Client: My target is a WXG100 family type VII secretion target from Nocardia.

Target sequence: MTDGYVANLSEIQDLVDAATRIGERIDQGLADTDRTVDGLHIGWSGDAAAAHRAKHDEWSAAAREMHEALGTLAAAVQRAHDVYSANSQHLTRMWPQ

Starting minibinder: DEEEEDELEELEEAARAEEAEAKAIQAGIIEILKKVLDAADKILKPAKSMADLLKDLDDPYSKIADELKEDYKEIKELRDKMKEIQKKLDS

Predicted structure:
């Protein structure tokens, strides 16, 4: 249990780190698309511009949800690592190998 | 010696308390993973749709579409890995 617990936490941390990097790329892409969509609405027909804006808004809302959930996950994983490290430190002091 | 016996007793009680806290934290992590998976699913559909809308336009929109397709693939892979971990934690 302890070894599987630590391995899972390490794997989750790696995925959170990767997801954070991807989130930064998504944020930049959303910002670029926001600027582009604003320009397109001036020059595009109403139906095409409205469809593009709706897809962008869906993506932007979901990206914000993912960022919030990843932050919460990273905090929970850090807390779990802290608890495990304290427990492992106690066991190591008792029976050093 | 007496100091080592006291330290061992404190370590054992602390370990028991921390095991209970770790189990509670693990359950919380499983619930947060569900939220991350839900958010990832909510991103994947509009991200693909946006890439499809942009790919037929001129630069810079087609390059944004290419980047979105790569992000879509990475998020999908990450979601699948997190699902796998969630199953491990639930078992």

How does it sit?

Consultant: Every structure and binding effect here is computed, not measured. Two binder helices lie along the helical target. On the first, I25, I29, I32, V36 and I43 cover a largely nonpolar strip from target V83 to W59, while M50 lies against target H52, H56 and W59. The second covers target L15, I22 and I26 and forms salt bridges with target R25.

Client: In the first trial, do E21G and L33I make a better binder?

Consultant: No, the predictions are on par. Glycine gives up contact with target V83, while isoleucine preserves nonpolar packing against target L73. The starting design stays.

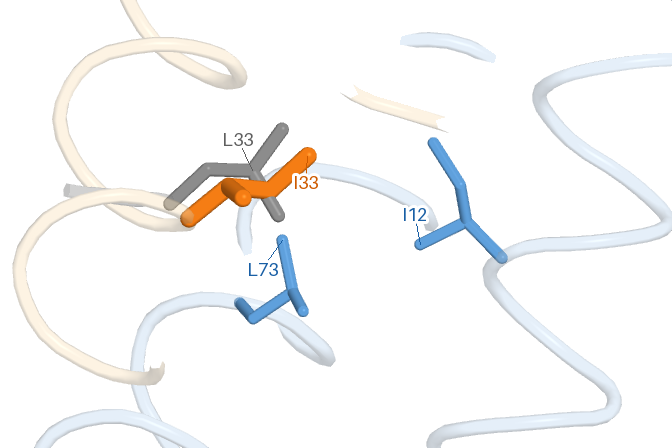
L33I near target I12 and L73, with the old side chain gray, the new orange and target residues blue. Throughout, dashed lines are the polar contacts of just the one model drawn; only those that persist from model to model count as bonds in the text.

Client: Do I25L and E70D improve binding?

Consultant: No, they are predicted to be roughly neutral, and neither is kept. Leucine, similarly hydrophobic, still covers target A80 and V83 and adds R79. Binder E70 only grazes target R25, leaving little to lose.

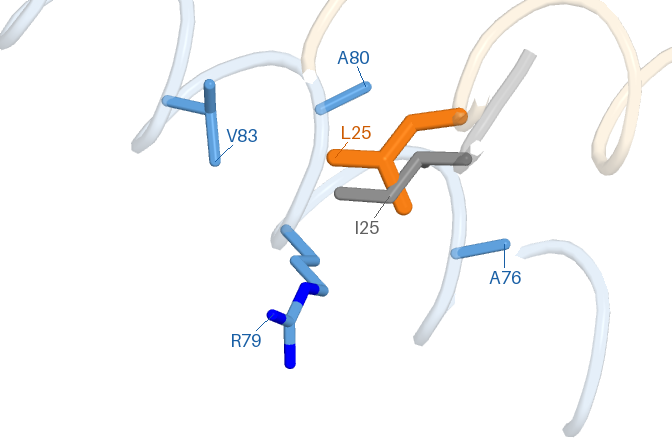
I25L near target R79, A80 and V83.

Client: Do A39L, Y61L and I64E hold the target more firmly?

Consultant: No, just as firmly in the model, so none stays. Binder L39 still meets target E65 and M66. Position 61 loses target L40 and binder K42 loses its salt bridge, while the new glutamate hydrogen-bonds to target T36.

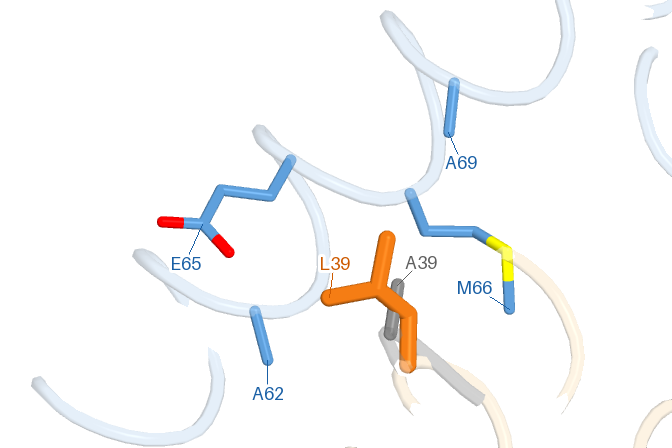
A39L near target E65 and M66.

Client: Tighter or looser after P46M and E70G?

Consultant: Neither, by prediction, and both are dropped. Methionine covers target E58 and W59 as proline does, and glycine removes only a marginal contact.

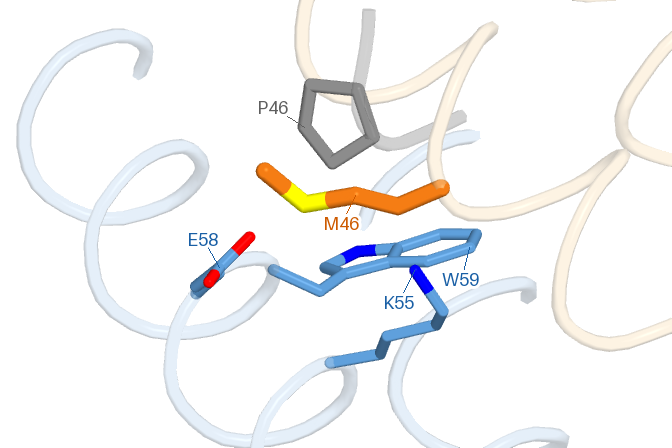
P46M near target K55, E58 and W59.

Client: Are E19Y, I32M and L68D likely to reinforce the interaction?

Consultant: No, they are predicted to undermine it and are discarded. The variant has no reliable placement, so its contacts are unknown. Putting charge where binder L68 meets target W59 may be costly, but disturbing I32 against target T72 and L73 could also matter.

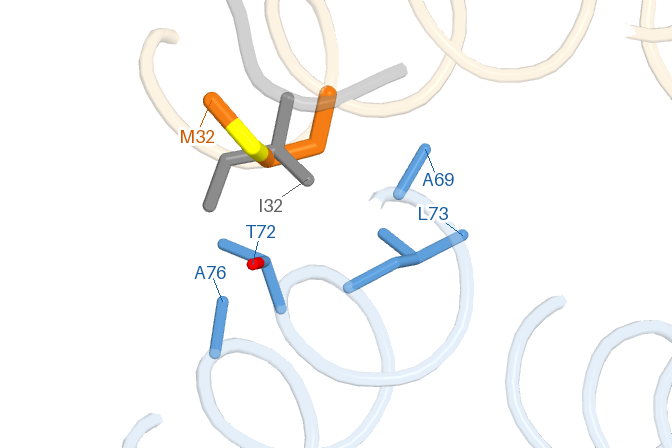
I32M near target T72 and L73.

Client: Is the version with E12I, A22S and Y61N a better binder?

Consultant: No, it is computed to be on par and is set aside. Binder positions 12 and 22 have little or no contact, and asparagine keeps target T36 while losing L40.

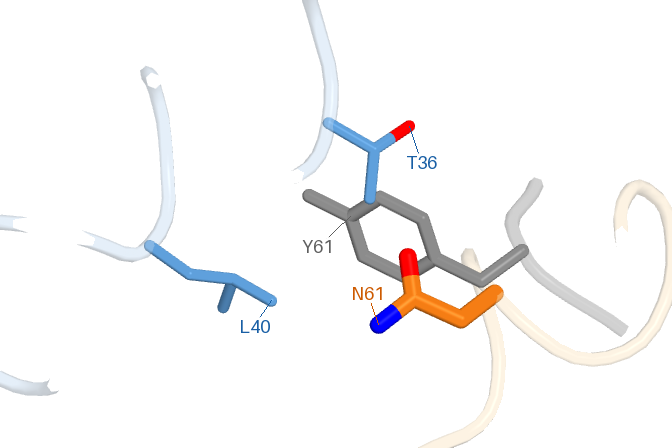
Y61N near target T36 and L40.

Client: Do E12M, P46K and S49Y improve binding?

Consultant: No, the predicted effect is about neutral, so none is kept. Lysine still meets target E58 and W59, tyrosine still meets target K55, and methionine stays off the interface.

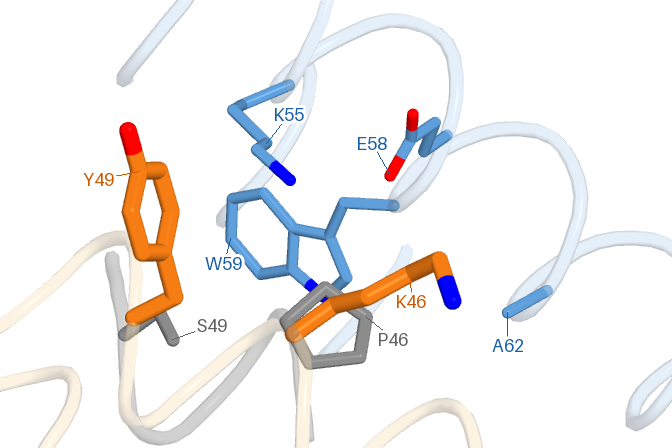
P46K and S49Y near target K55, E58 and W59.

Client: Does M50E leave the target bound more firmly?

Consultant: Yes, far more firmly by prediction, making this the best design so far. Methionine's packing around target H56 and W59 disappears, and glutamate finds no steady partner. The binder shifts: its Y61 now meets those residues, its E18 reaches target H90, and its Q26 hydrogen-bonds to target Y84. Burying charge is costly, so glutamate may favor a different seating.

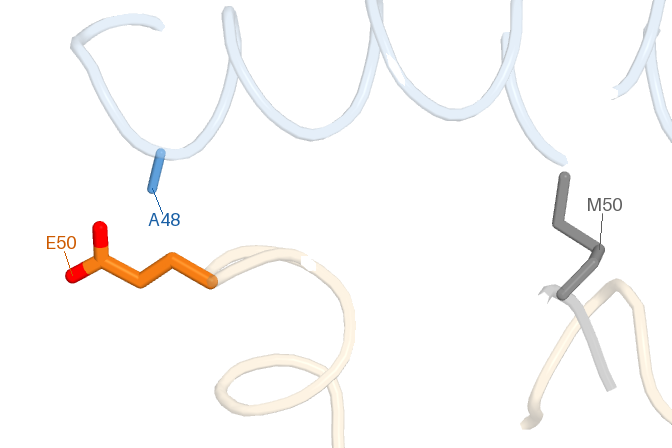
M50E near target A48, with the old binder laid onto the new pose.

Client: With M50E in place, tighter or looser after A47I and Y61L?

Consultant: Much looser in the model, so both are dropped. Isoleucine gains target W59, but position 61 trades target T33, H56 and W59, including a hydrogen bond to H56, for T36. Tyrosine may matter more in this pose than at the start, though neither replacement is isolated.

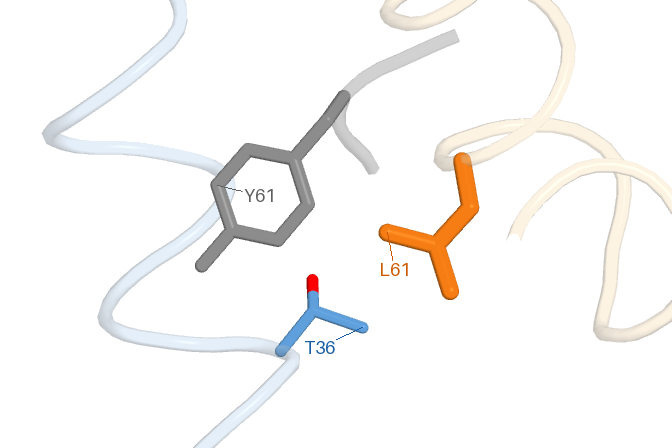
Y61L near target T36, with the old binder laid onto the new pose.

Client: Is A39P likely to reinforce the interaction?

Consultant: No, it is expected to undermine it, so alanine stays. Proline keeps target M66 but swaps E65 for A62, and binder K42 loses its bridge to target E65. That bridge also disappears in the neutral trial containing A39L, so helix distortion by proline is the likelier cause.

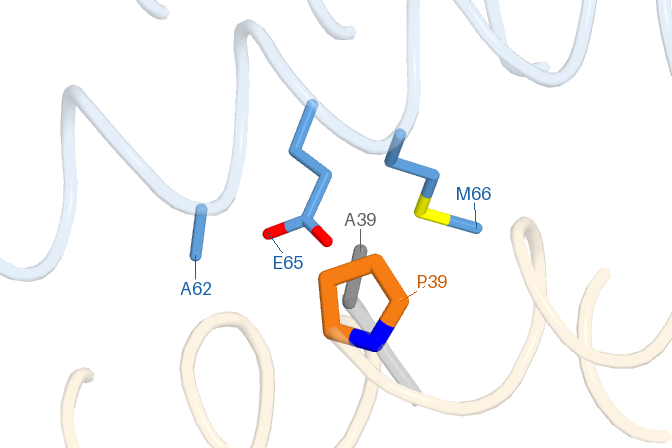
A39P near target A62, E65 and M66.

Client: Does E67R make a better binder than the best design so far?

Consultant: No, they are predicted to be on par, and glutamate stays. Both side chains rest against target R25, suggesting that charge matters little here.

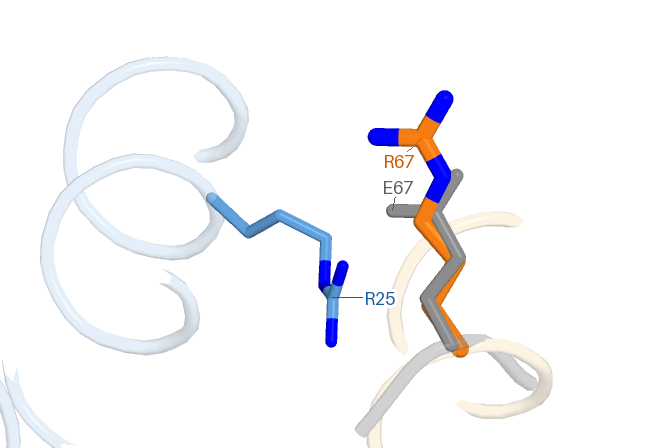
E67R near target R25.

Client: Does E67D improve binding?

Consultant: No, it is modelled as roughly neutral and is not kept. The shorter acid still reaches target R25, again suggesting a tolerant position.

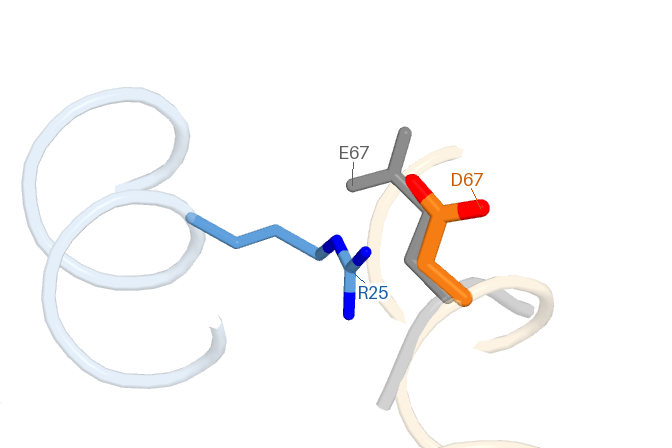
E67D near target R25.

Client: Do L11E, V36I and Y61L hold the target more firmly?

Consultant: No, far less firmly by prediction, and none stays. Beforehand, binder L11 meets target H90, R93 and M94, binder V36 meets target M66, A69 and L70, and Y61 hydrogen-bonds to target H56. The variant cannot be placed reliably, so losing tyrosine is only a suspect.

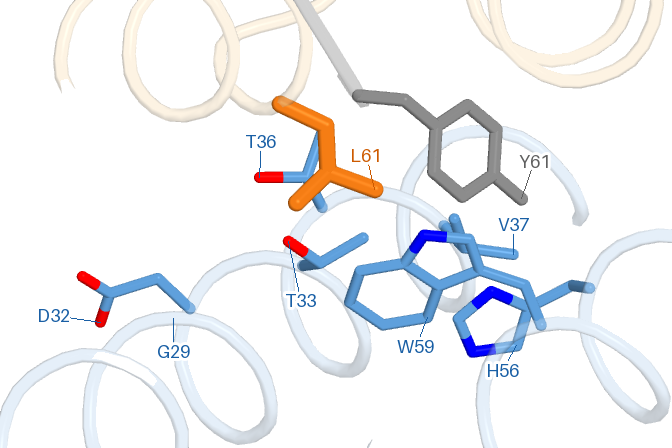
Y61L near target T33, H56 and W59, with the variant laid onto the earlier pose.

Client: Tighter or looser after L11F and Q26I?

Consultant: Neither, in the model, and both are dropped. Binder position 11 loses its packing and position 26 its hydrogen bond to target Y84, so those contacts appear dispensable.

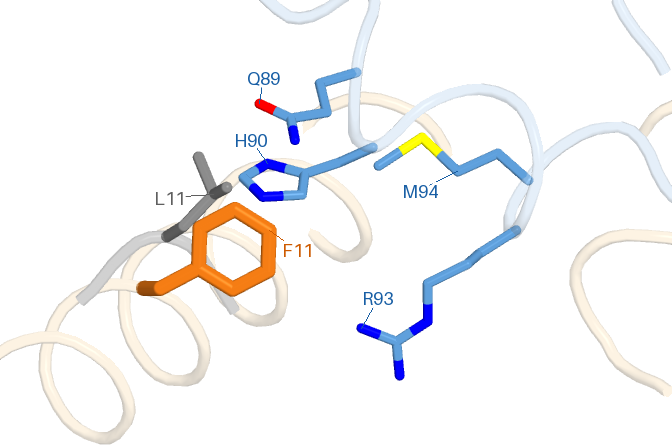
L11F near target H90, R93 and M94.

Client: Are S49W and L78M likely to reinforce the interaction?

Consultant: Yes, that is the prediction, and both carry forward. Where serine only brushes target K55, tryptophan's broad ring covers H52 and K55. Position 78 moves from target L15 to A19 and M66. The pose shifts, and binder E50 hydrogen-bonds to target H56. Fuller packing may explain the gain, but the credit cannot be divided.

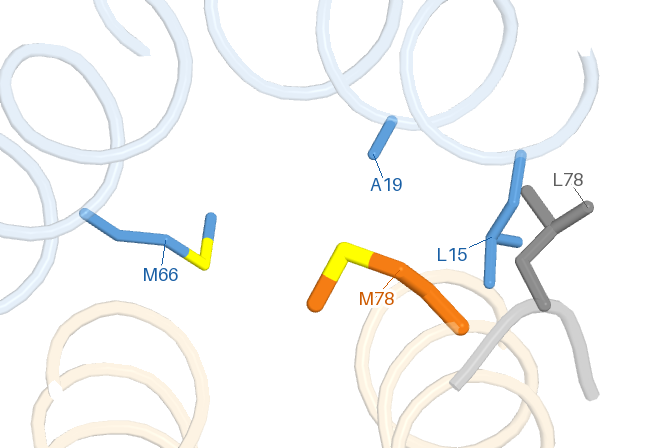
L78M near target L15, A19 and M66, with the old binder laid onto the new pose.

Client: Do E18K, L57W and I64D make a better binder?

Consultant: No, a much poorer one by prediction, so none stays. Lysine retains target N87 and the loop tryptophan settles against target L40. Aspartate exchanges packing on target T33 and T36 for a hydrogen bond to T33, perhaps too little to repay burying charge. The binder shifts, losing E50's bond to target H56.

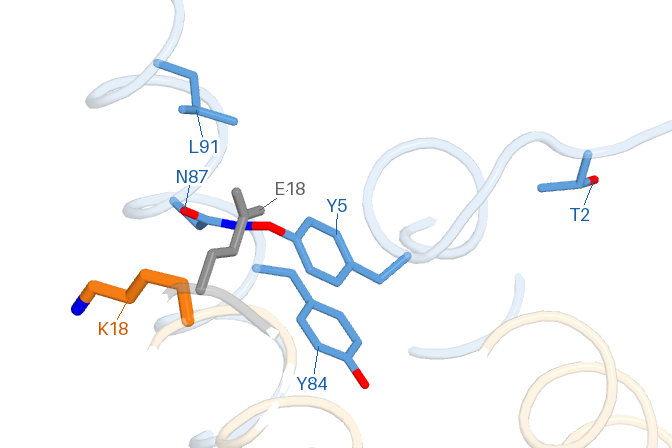
E18K near target Y84, N87 and L91.

Client: Do E18Q, G28E and E74D improve binding?

Consultant: Yes, in the model, and all three join the best design so far. Glutamate forms a salt bridge with target R79 where glycine has no partner. Glutamine keeps target N87, and aspartate keeps target I22 and R25. The new bridge is a plausible cause, though it is not tested alone.

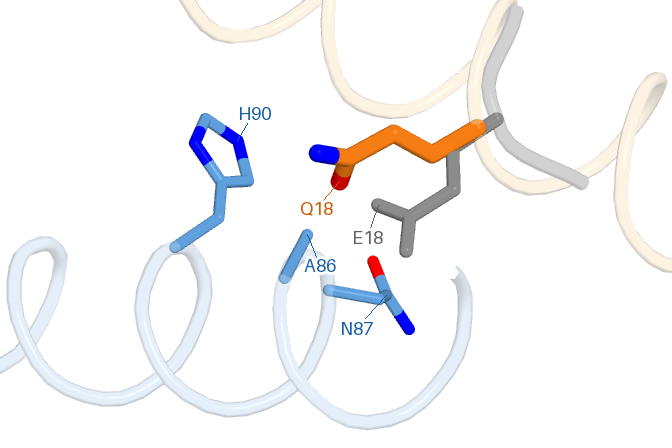
E18Q near target A86, N87 and H90, with the old binder laid onto the new pose.

Client: Do Q18F, I25L and I43W hold the target more firmly?

Consultant: No, less firmly by prediction, and they are discarded. Phenylalanine adds target V83 and Y84, and leucine preserves its position's contacts. Tryptophan loses target M66, while binder A47 loses target W59. The large ring may fit poorly where isoleucine nestles.

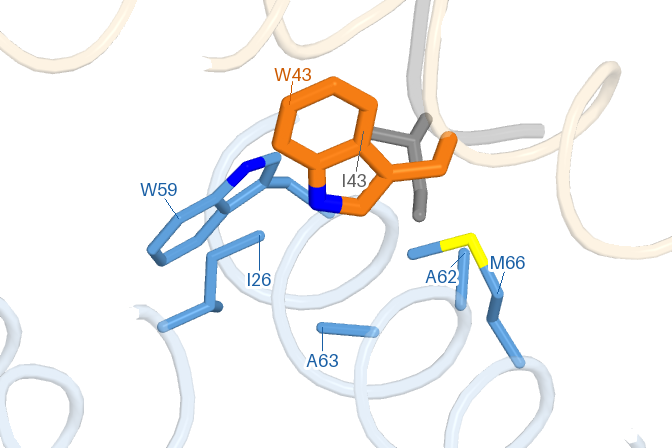
I43W near target W59, A62, A63 and M66.

Client: Tighter or looser after Q18N, E28D and I75F?

Consultant: Much looser, as computed, so none is kept. Asparagine retains target N87, but the shorter acid loses its bridge to target R79. Phenylalanine adds target I22 to I26 and M66, while binder E50 loses target H56. Lost reach and added bulk could both contribute.

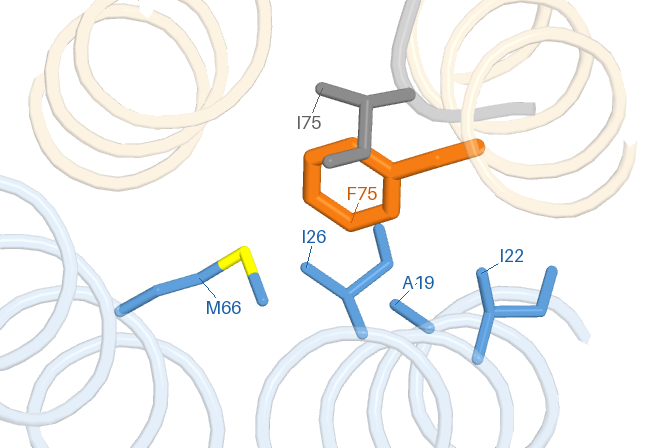
I75F near target I22, I26 and M66.

Client: Which design is best overall?

Consultant: The one carrying E18Q, G28E, S49W, M50E, E74D and L78M. It is predicted to bind far better than the start, with a confidently modelled interface.

Final sequence: DEEEEDELEELEEAARAQEAEAKAIQAEIIEILKKVLDAADKILKPAKWEADLLKDLDDPYSKIADELKEDYKDIKEMRDKMKEIQKKLDS

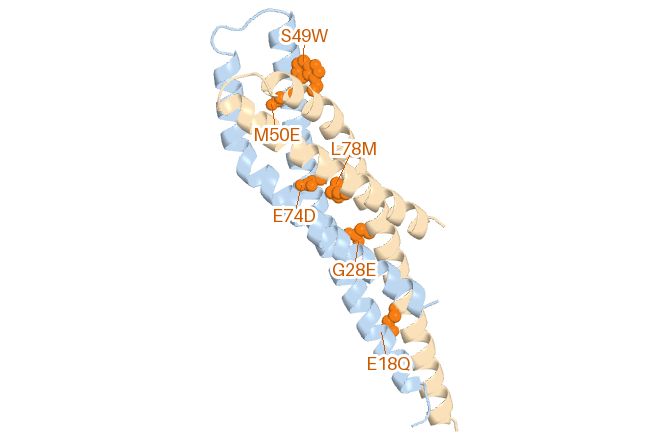
The final complex, with the target pale blue, the binder pale orange and side chains differing from the start as orange spheres.

Client: What does this target want from a binder?

Consultant: The predictions favor an aliphatic core: binder I25, I29, I32, V36 and I43 along one helix, with I64, L68, I75 and M78 along the other. Around target H52, H56 and W59, they favor aromatic W49 beside hydrogen-bonding E50 on the binder. M50E is the only replacement shown to help alone, apparently by reseating the binder.

Complementary charges flank the core: binder E28 meets target R79, binder D71 and D74 meet target R25, and binder K42 and K88 meet target E65 and E11.

On the binder, the predictions argue against proline at 39. More tentatively, because these come in combinations, they disfavor aspartate at 64 or 68, bulky rings at 43 or 75, a shorter acid at 28, and leucine at 61 once E50 is present.